Researcher: How can a small protein grip a site made largely of flexible-looking loops, where nonpolar side chains mingle with polar groups that are content in water? The target is a glyoxalase/fosfomycin resistance/dioxygenase domain-containing protein from Corynebacterium, possibly just one domain of it, and the binder is a 65-residue minibinder.

Target sequence: MHAYTYLSFPGTGAEALTYYQYIFGGELELTTYGELTGAFPFDPPADALAHGTLVADGLSLAGGDDVLTPTADALDSHAYSFLLNYATVAEAENMLAKFTASGADLTMPLAPVAWGAHYGQVTDRYGVLWAVNVPAGSDPAAG

Starting binder: SPPIRPVKRNGRWELEVDKGAGPSPEQIVAATKEMMANPMKEGKENSPEFKAAYRLAILNAIEAR

Co-folded model of the target and the binder:
Amino acid sequence: MHAYTYLSFPGTGAEALTYYQYIFGGELELTTYGELTGAFPFDPPADALAHGTLVADGLSLAGGDDVLTPTADALDSHAYSFLLNYATVAEAENMLAKFTASGADLTMPLAPVAWGAHYGQVTDRYGVLWAVNVPAGSDPAAG
Amino acid sequence: SPPIRPVKRNGRWELEVDKGAGPSPEQIVAATKEMMANPMKEGKENSPEFKAAYRLAILNAIEAR
């Protein structure tokens, strides 16, 4: 079994999944509604994302644009978030820097917590929250 | 009647293929389009059942190209 987190976009799906390929790397596949001419009982916007996937190491994302019932809260949720575990503080800081250099809001800078881990958070331009964690004892340089 | 048609089973949409016939890509596209059209005419495009069928219809259309 292979699981994907499915993201419903309000028209930004191709841009968003391309951005996540920049952040995480991996294999990106995108299919627009224009590539599926005649398959629907309505005329979807040709440039809207019908379906896309990004398969990265440890993370698989899918998505499409909800062209019939766009959601106001598609990606800004208090019920779910992503948690990224890194072996070292350097890797975690590098990931947070990729996000902030591309315009994400560093809502919680990476910092040590009382039990020896390091934790931080970014919210990206699509409203997705990315929590970043370095487990206690996983980074020899951090102790 | 076409050799492939949408059916609803246990609250889920499926494509049913008549025994002894393999559908063409054009038949898959037509059945996919029909799968969406009836719920939309009934104003059910916001229902969980329609959203599940819609996602399946997208994947079928991709496979048929």
């Amino acid at each position: 079994m292979h699981a994907y987190t499915y993201l419903s976009f309000p028209g930004t799906g191709a841009e968003a999944l391309t951005y996540y390929q920049y952040i995480f790397g991996g294999e990106l596949e995108l299919t627009t509604y224009g590539e599926l001419t005649g398959a629907f009982p309505f005329d979807p916007p040709a440039d809207a994302l019908a379906h896309g996937t990004l398969v990265a190491d440890g993370l698989s994302l899918a998505g499409g644009d909800d062209v019939l019932t766009p959601t106001a809260d598609a990606l800004d949720s208090h019920a779910y978030s992503f948690l990224l575990n890194y072996a070292t503080v350097a890797e975690a800081e590098n990931m947070l820097a990729k996000f902030t250099a591309s315009g994400a809001d560093l809502t919680m800078p990476l910092a040590p917590v009382a039990w020896g881990a390091h934790y931080g958070q970014v919210t990206d331009r699509y409203g997705v929250l990315w929590a970043v964690n370095v487990p206690a004892g996983s980074d020899p340089a951090a102790g | 009647s076409p050799p492939i048609r949408p059916v609803k089973r246990n609250g889920r949409w499926e494509l049913e293929v008549d025994k002894g016939a393999g559908p063409s890509p054009e038949q898959i596209v037509a059945a996919t389009k029909e799968m969406m059209a009836n719920p939309m005419k009934e104003g059910k495009e916001n229902s969980p059942e329609f959203k599940a069928a819609y996602r399946l219809a997208i994947l079928n259309a991709i496979e048929a190209r």

Modeller: Every structure and outcome here is computed, and none has been tested by experiment. The starting binder has no reliable placement on the target. Each candidate mutates the working design, meaning the best one so far, and is judged against it.

Researcher: The first candidate combines M36S in the binder's first helix with Y54K in its second. What do the old residues touch?

Modeller: Neither has a partner that can be trusted, since the binder isn't settled. The pair is expected to hurt, and the placement stays uncertain. Both mutations trade large, mostly nonpolar side chains for polar ones, which may leave less surface worth burying.

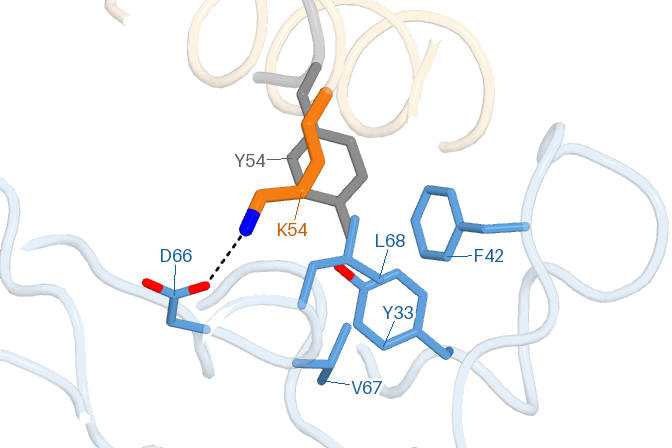
Y54K near target Y33, F42, V67 and L68, with the old side chain gray, the new one orange and target residues blue. These views use one predicted model apiece and draw its polar contacts as dashes; the text counts only contacts that most of the models share.

Researcher: What about E45H, in a binder loop, with F50M in the second helix?

Modeller: Neither original has an established contact. These are also expected to hurt, and no dependable pose emerges. Methionine keeps the nonpolar character of phenylalanine without its flat ring, and histidine removes a negative charge, but their effects can't be separated.

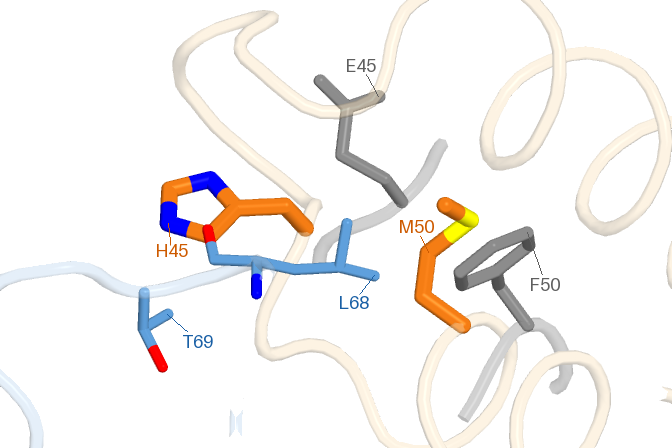
E45H and F50M near target L68 and T69.

Researcher: Suppose a lysine changes helices, with M40K in the first and K51L in the second?

Modeller: The partners of M40 and K51 are unknown at this stage. The exchange is expected to hurt. It preserves net charge while relocating a greasy side chain, but the binder still isn't placed, so contacts offer no explanation.

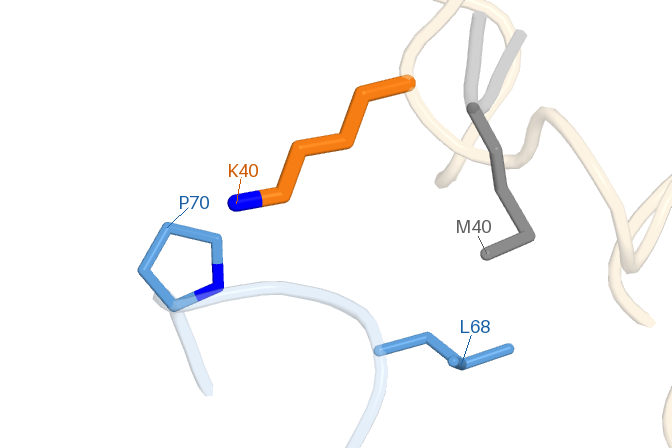
M40K near target L68 and P70, with the old binder laid onto the new pose.

Researcher: And V29A in the first helix, together with L59R in the second?

Modeller: Neither the valine nor the leucine can yet be assigned a contact. The expectation is that this hurts, with docking still unresolved. One nonpolar side chain shrinks and another becomes charged, so lost hydrophobic surface is a plausible cause.

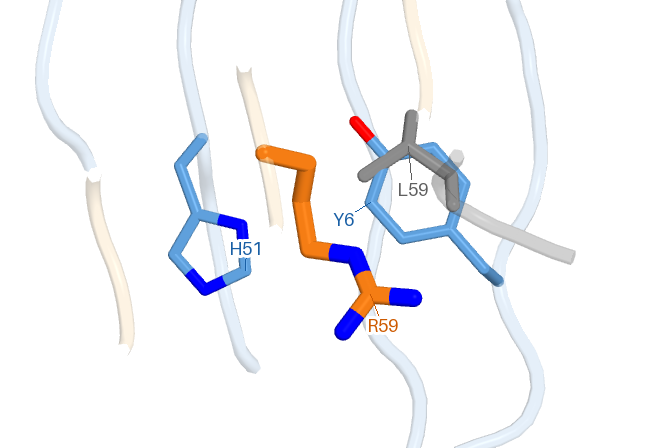
L59R near target Y6 and H51, with the old binder overlaid on the new pose.

Researcher: K33E and A37E put acids about a turn apart on the first helix. How does that fare?

Modeller: Starting from residues with no known partners, it is expected to hurt, and the pose remains doubtful. The target is rich in acidic residues, so extra negative charge might be repelled, although no specific contact shows that.

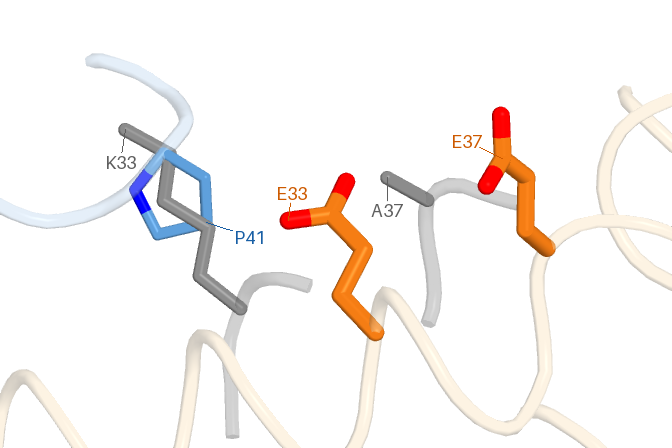
K33E and A37E near target P41, with the old binder laid onto the new pose.

Researcher: What does A61H do alone, late in the second helix?

Modeller: A61 has no defined contact so far. Histidine there is expected to hurt, and it leaves the binder unsettled. A bulky ring may fit poorly where there was only a methyl group, but that is an inference from size.

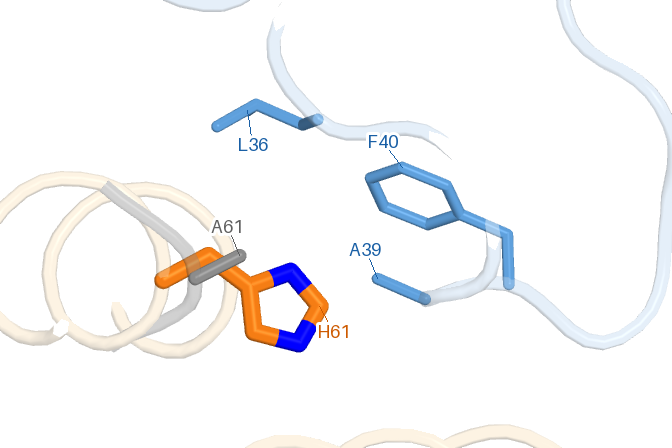
A61H near target L36, A39 and F40.

Researcher: Now take M36H in the first helix and F50K in the second.

Modeller: Both originals are hydrophobic, with no reliable partners. Replacing them is expected to hurt, and again no firm pose appears. Polar groups are costly to bury, whether against the target or within the binder, which could matter at either position.

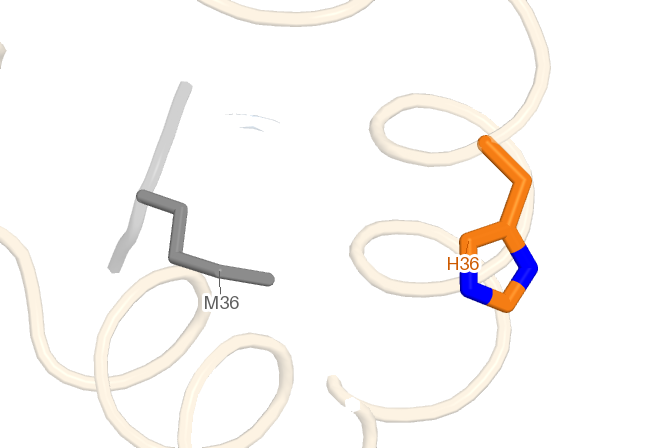
M36H, with the old binder overlaid on the new pose and no target residue close enough to draw.

Researcher: What if binder position 50 keeps its ring, with F50Y?

Modeller: The phenylalanine's contacts are still undefined. Adding just that hydroxyl is expected to hurt, and the placement is no more trustworthy. Every replacement tried here belongs to a poorer candidate, though only this one isolates the position. Perhaps it prefers a plain nonpolar ring.

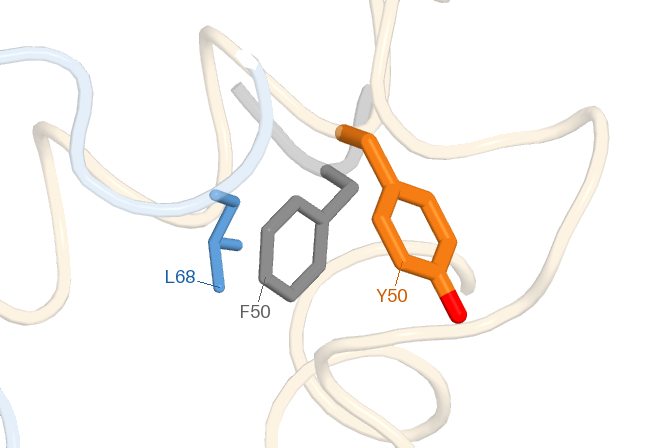
F50Y near target L68.

Researcher: How about R55W and I62Y, both on the second helix?

Modeller: Neither old side chain has a dependable partner. The new aromatics are expected to hurt, and the binder remains unplaced. Large rings offer surface to bury but need a matching space, and without a pose the cause stays open.

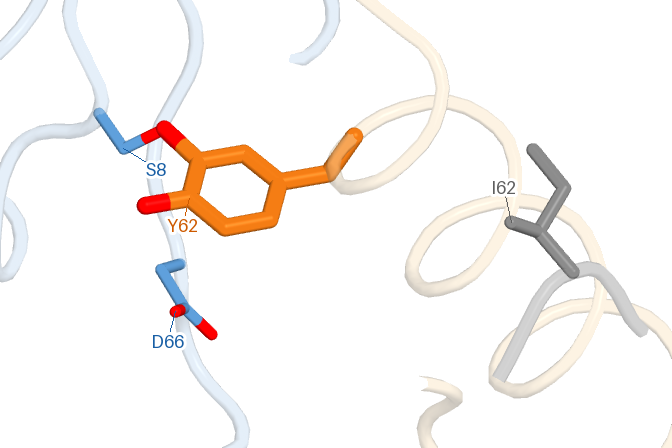
I62Y near target S8 and D66, with the old binder laid onto the new pose.

Researcher: Returning to the second helix's tyrosine, what does Y54L do?

Modeller: Y54 has no assignable contact in the starting binder. Leucine is expected to help, and this candidate becomes the working design. The binder now docks in a defined way, with L54 nestled against target F40 and F42. A compact, wholly nonpolar side chain probably suits those rings better than the longer, hydroxyl-tipped tyrosine. That also fits the poor showing of lysine here, although it came with M36S.

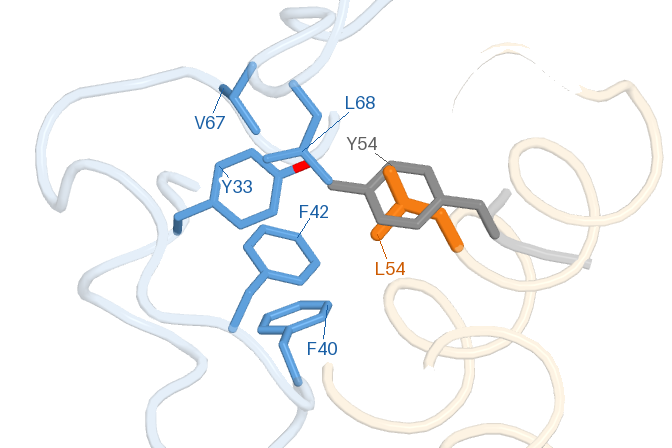
Y54L near target Y33, F40, F42, V67 and L68.

Researcher: On that background, what about N60S and E63K in the second helix?

Modeller: Neither N60 nor E63 touches the target consistently. The pair is expected to help, and both mutations carry forward. The new residues make no lasting contact either, so the interface doesn't explain the gain. Swapping an acid for a base might suit an acidic target at a distance, but neither mutation is tested alone.

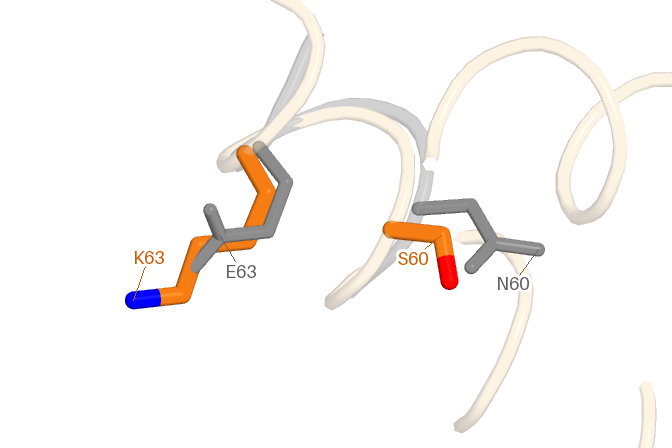
N60S and E63K, with no target residue near enough to draw.

Researcher: And N10D, in a binder loop, with N38K in the first helix?

Modeller: Both asparagines lack a steady target partner. Changing them is expected to hurt, so the working design stays as it is. The aspartate and lysine are likewise out of regular contact, leaving the loss unexplained.

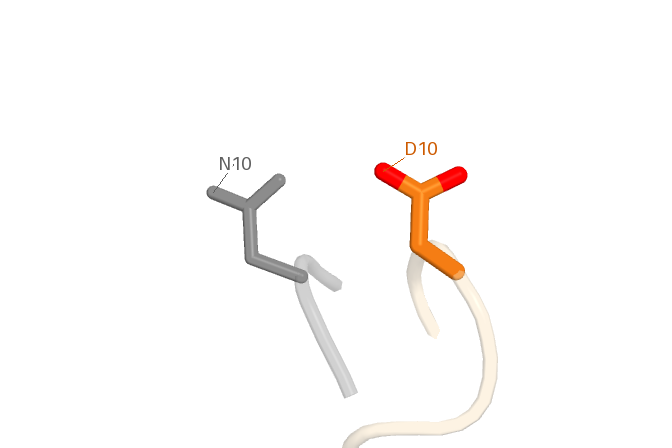
N10D, with the old binder overlaid on the new pose and no target residue within drawing range.

Researcher: What happens with A61L in the second helix and R65M just beyond it?

Modeller: Binder A61 and R65 both rest against target L36, and R65 also forms a salt bridge with target E35. These mutations are expected to hurt badly and are dropped. M65 still touches L36, but the salt bridge is gone. L61 meets target F40 instead of L36, while binder I62 loses L36 and binder T32 picks up F40. The lost charge pair may be to blame, or the larger leucine may shift the helix, which would agree with the A61H result. Both could contribute.

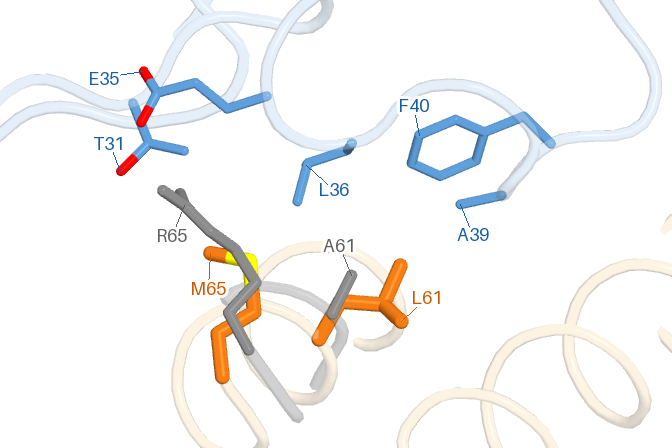
R65M and A61L near target T31, E35, L36, A39 and F40.

Researcher: Consider two serines, G22S in a binder loop and T32S in the first helix.

Modeller: In the working design, neither old residue holds a contact with the target. The serines are expected to help, and both are kept. They gain no steady partners, so any benefit may come through the binder's own shape. Serine restricts a loop more than glycine does and lacks the branching that makes threonine awkward in a helix.

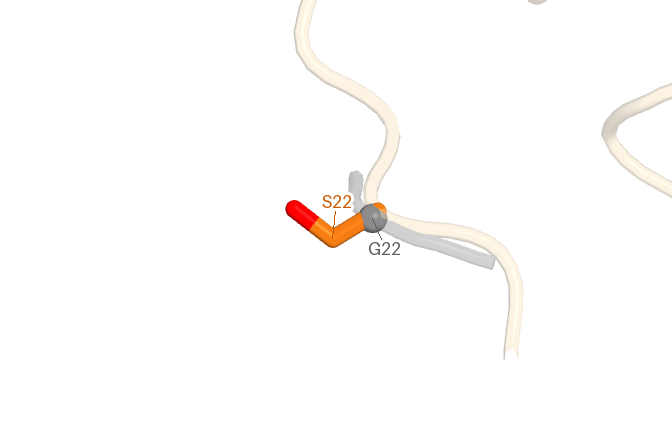
G22S, with no target residue close enough to show.

Researcher: What about P25K in the first helix, with L59F in the second?

Modeller: P25 has no regular partner, while L59 lies against target H51. This combination is expected to hurt and is set aside. F59 still meets H51, and K25 finds no lasting contact. The ring may fit less well than leucine, or losing proline may loosen the first helix's start, but the contacts don't decide it.

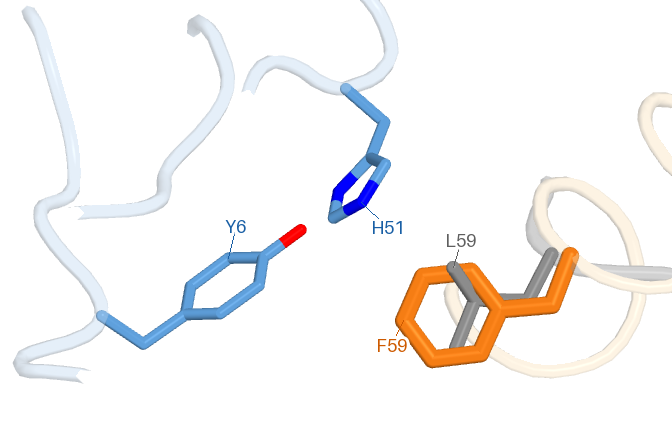
L59F near target Y6 and H51.

Researcher: And N38K paired with P39I, side by side in the first helix?

Modeller: Neither N38 nor P39 engages the target steadily. Together the mutations are expected to help, and they join the working design. The new side chains also stay out of regular contact, and binder M40 loses its contact with target P41. Replacing proline restores a backbone NH, which may regularize the helix. N38K appeared earlier in a poorer candidate, but with another partner and background, so neither mutation can claim the credit.

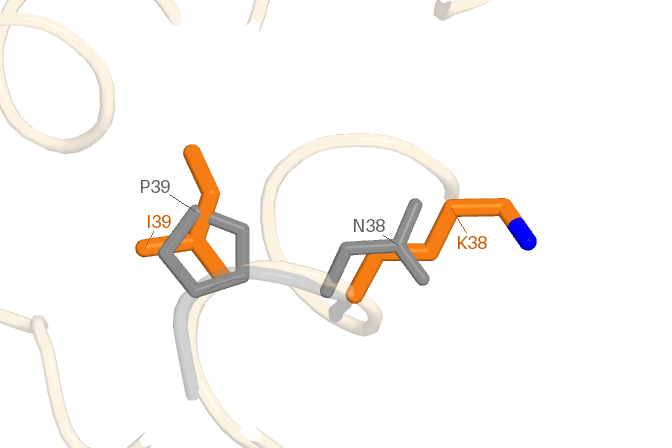
N38K and P39I, with no target residue near enough to show.

Researcher: Which design comes out best overall?

Modeller: That last candidate, carrying G22S, T32S, N38K, P39I, Y54L, N60S and E63K. It is predicted to be far better than the start, with a confidently modelled interface.

Final binder: SPPIRPVKRNGRWELEVDKGASPSPEQIVAASKEMMAKIMKEGKENSPEFKAALRLAILSAIKAR

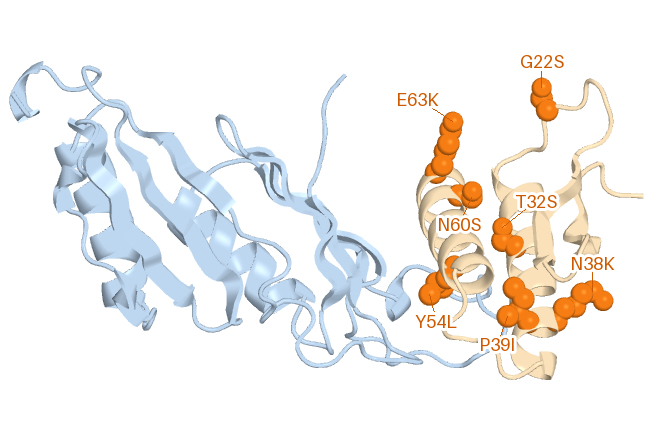
The whole final complex, with the target pale blue, the binder pale orange and side chains that differ from the start as orange spheres.

Researcher: So what does this target want from a binder?

Modeller: The predictions favor a largely nonpolar face spread over two helices. The clearest preference is leucine at binder position 54, against target F40 and F42. Along that helix, aliphatic side chains continue the surface: I58 meets target Y33, F40 and A50, L59 meets H51, and I62 meets T31, L36 and H51. The small A61 sits against target L36.

On the first helix, binder V29, M36, A37 and M40 cover target A39, P41 and F42. Binder K33 lies along target A39, F40 and P41 and hydrogen-bonds to the backbone of G38. Elsewhere, binder F50 and E45 touch target L68, N46 touches T69, R55 leans on Y6, and R65 pairs its positive charge with E35. Most of these roles rest on the modelled structure rather than on isolated mutations.

The predictions argue against tyrosine or lysine at binder position 54, replacing F50, enlarging A61, giving up the R65 salt bridge, and making the nonpolar face polar or acidic. Several of those warnings come from paired mutations or an unsettled binder, so they are tentative. Positions away from the target are also worth varying, since most of the retained mutations make no steady contact with it.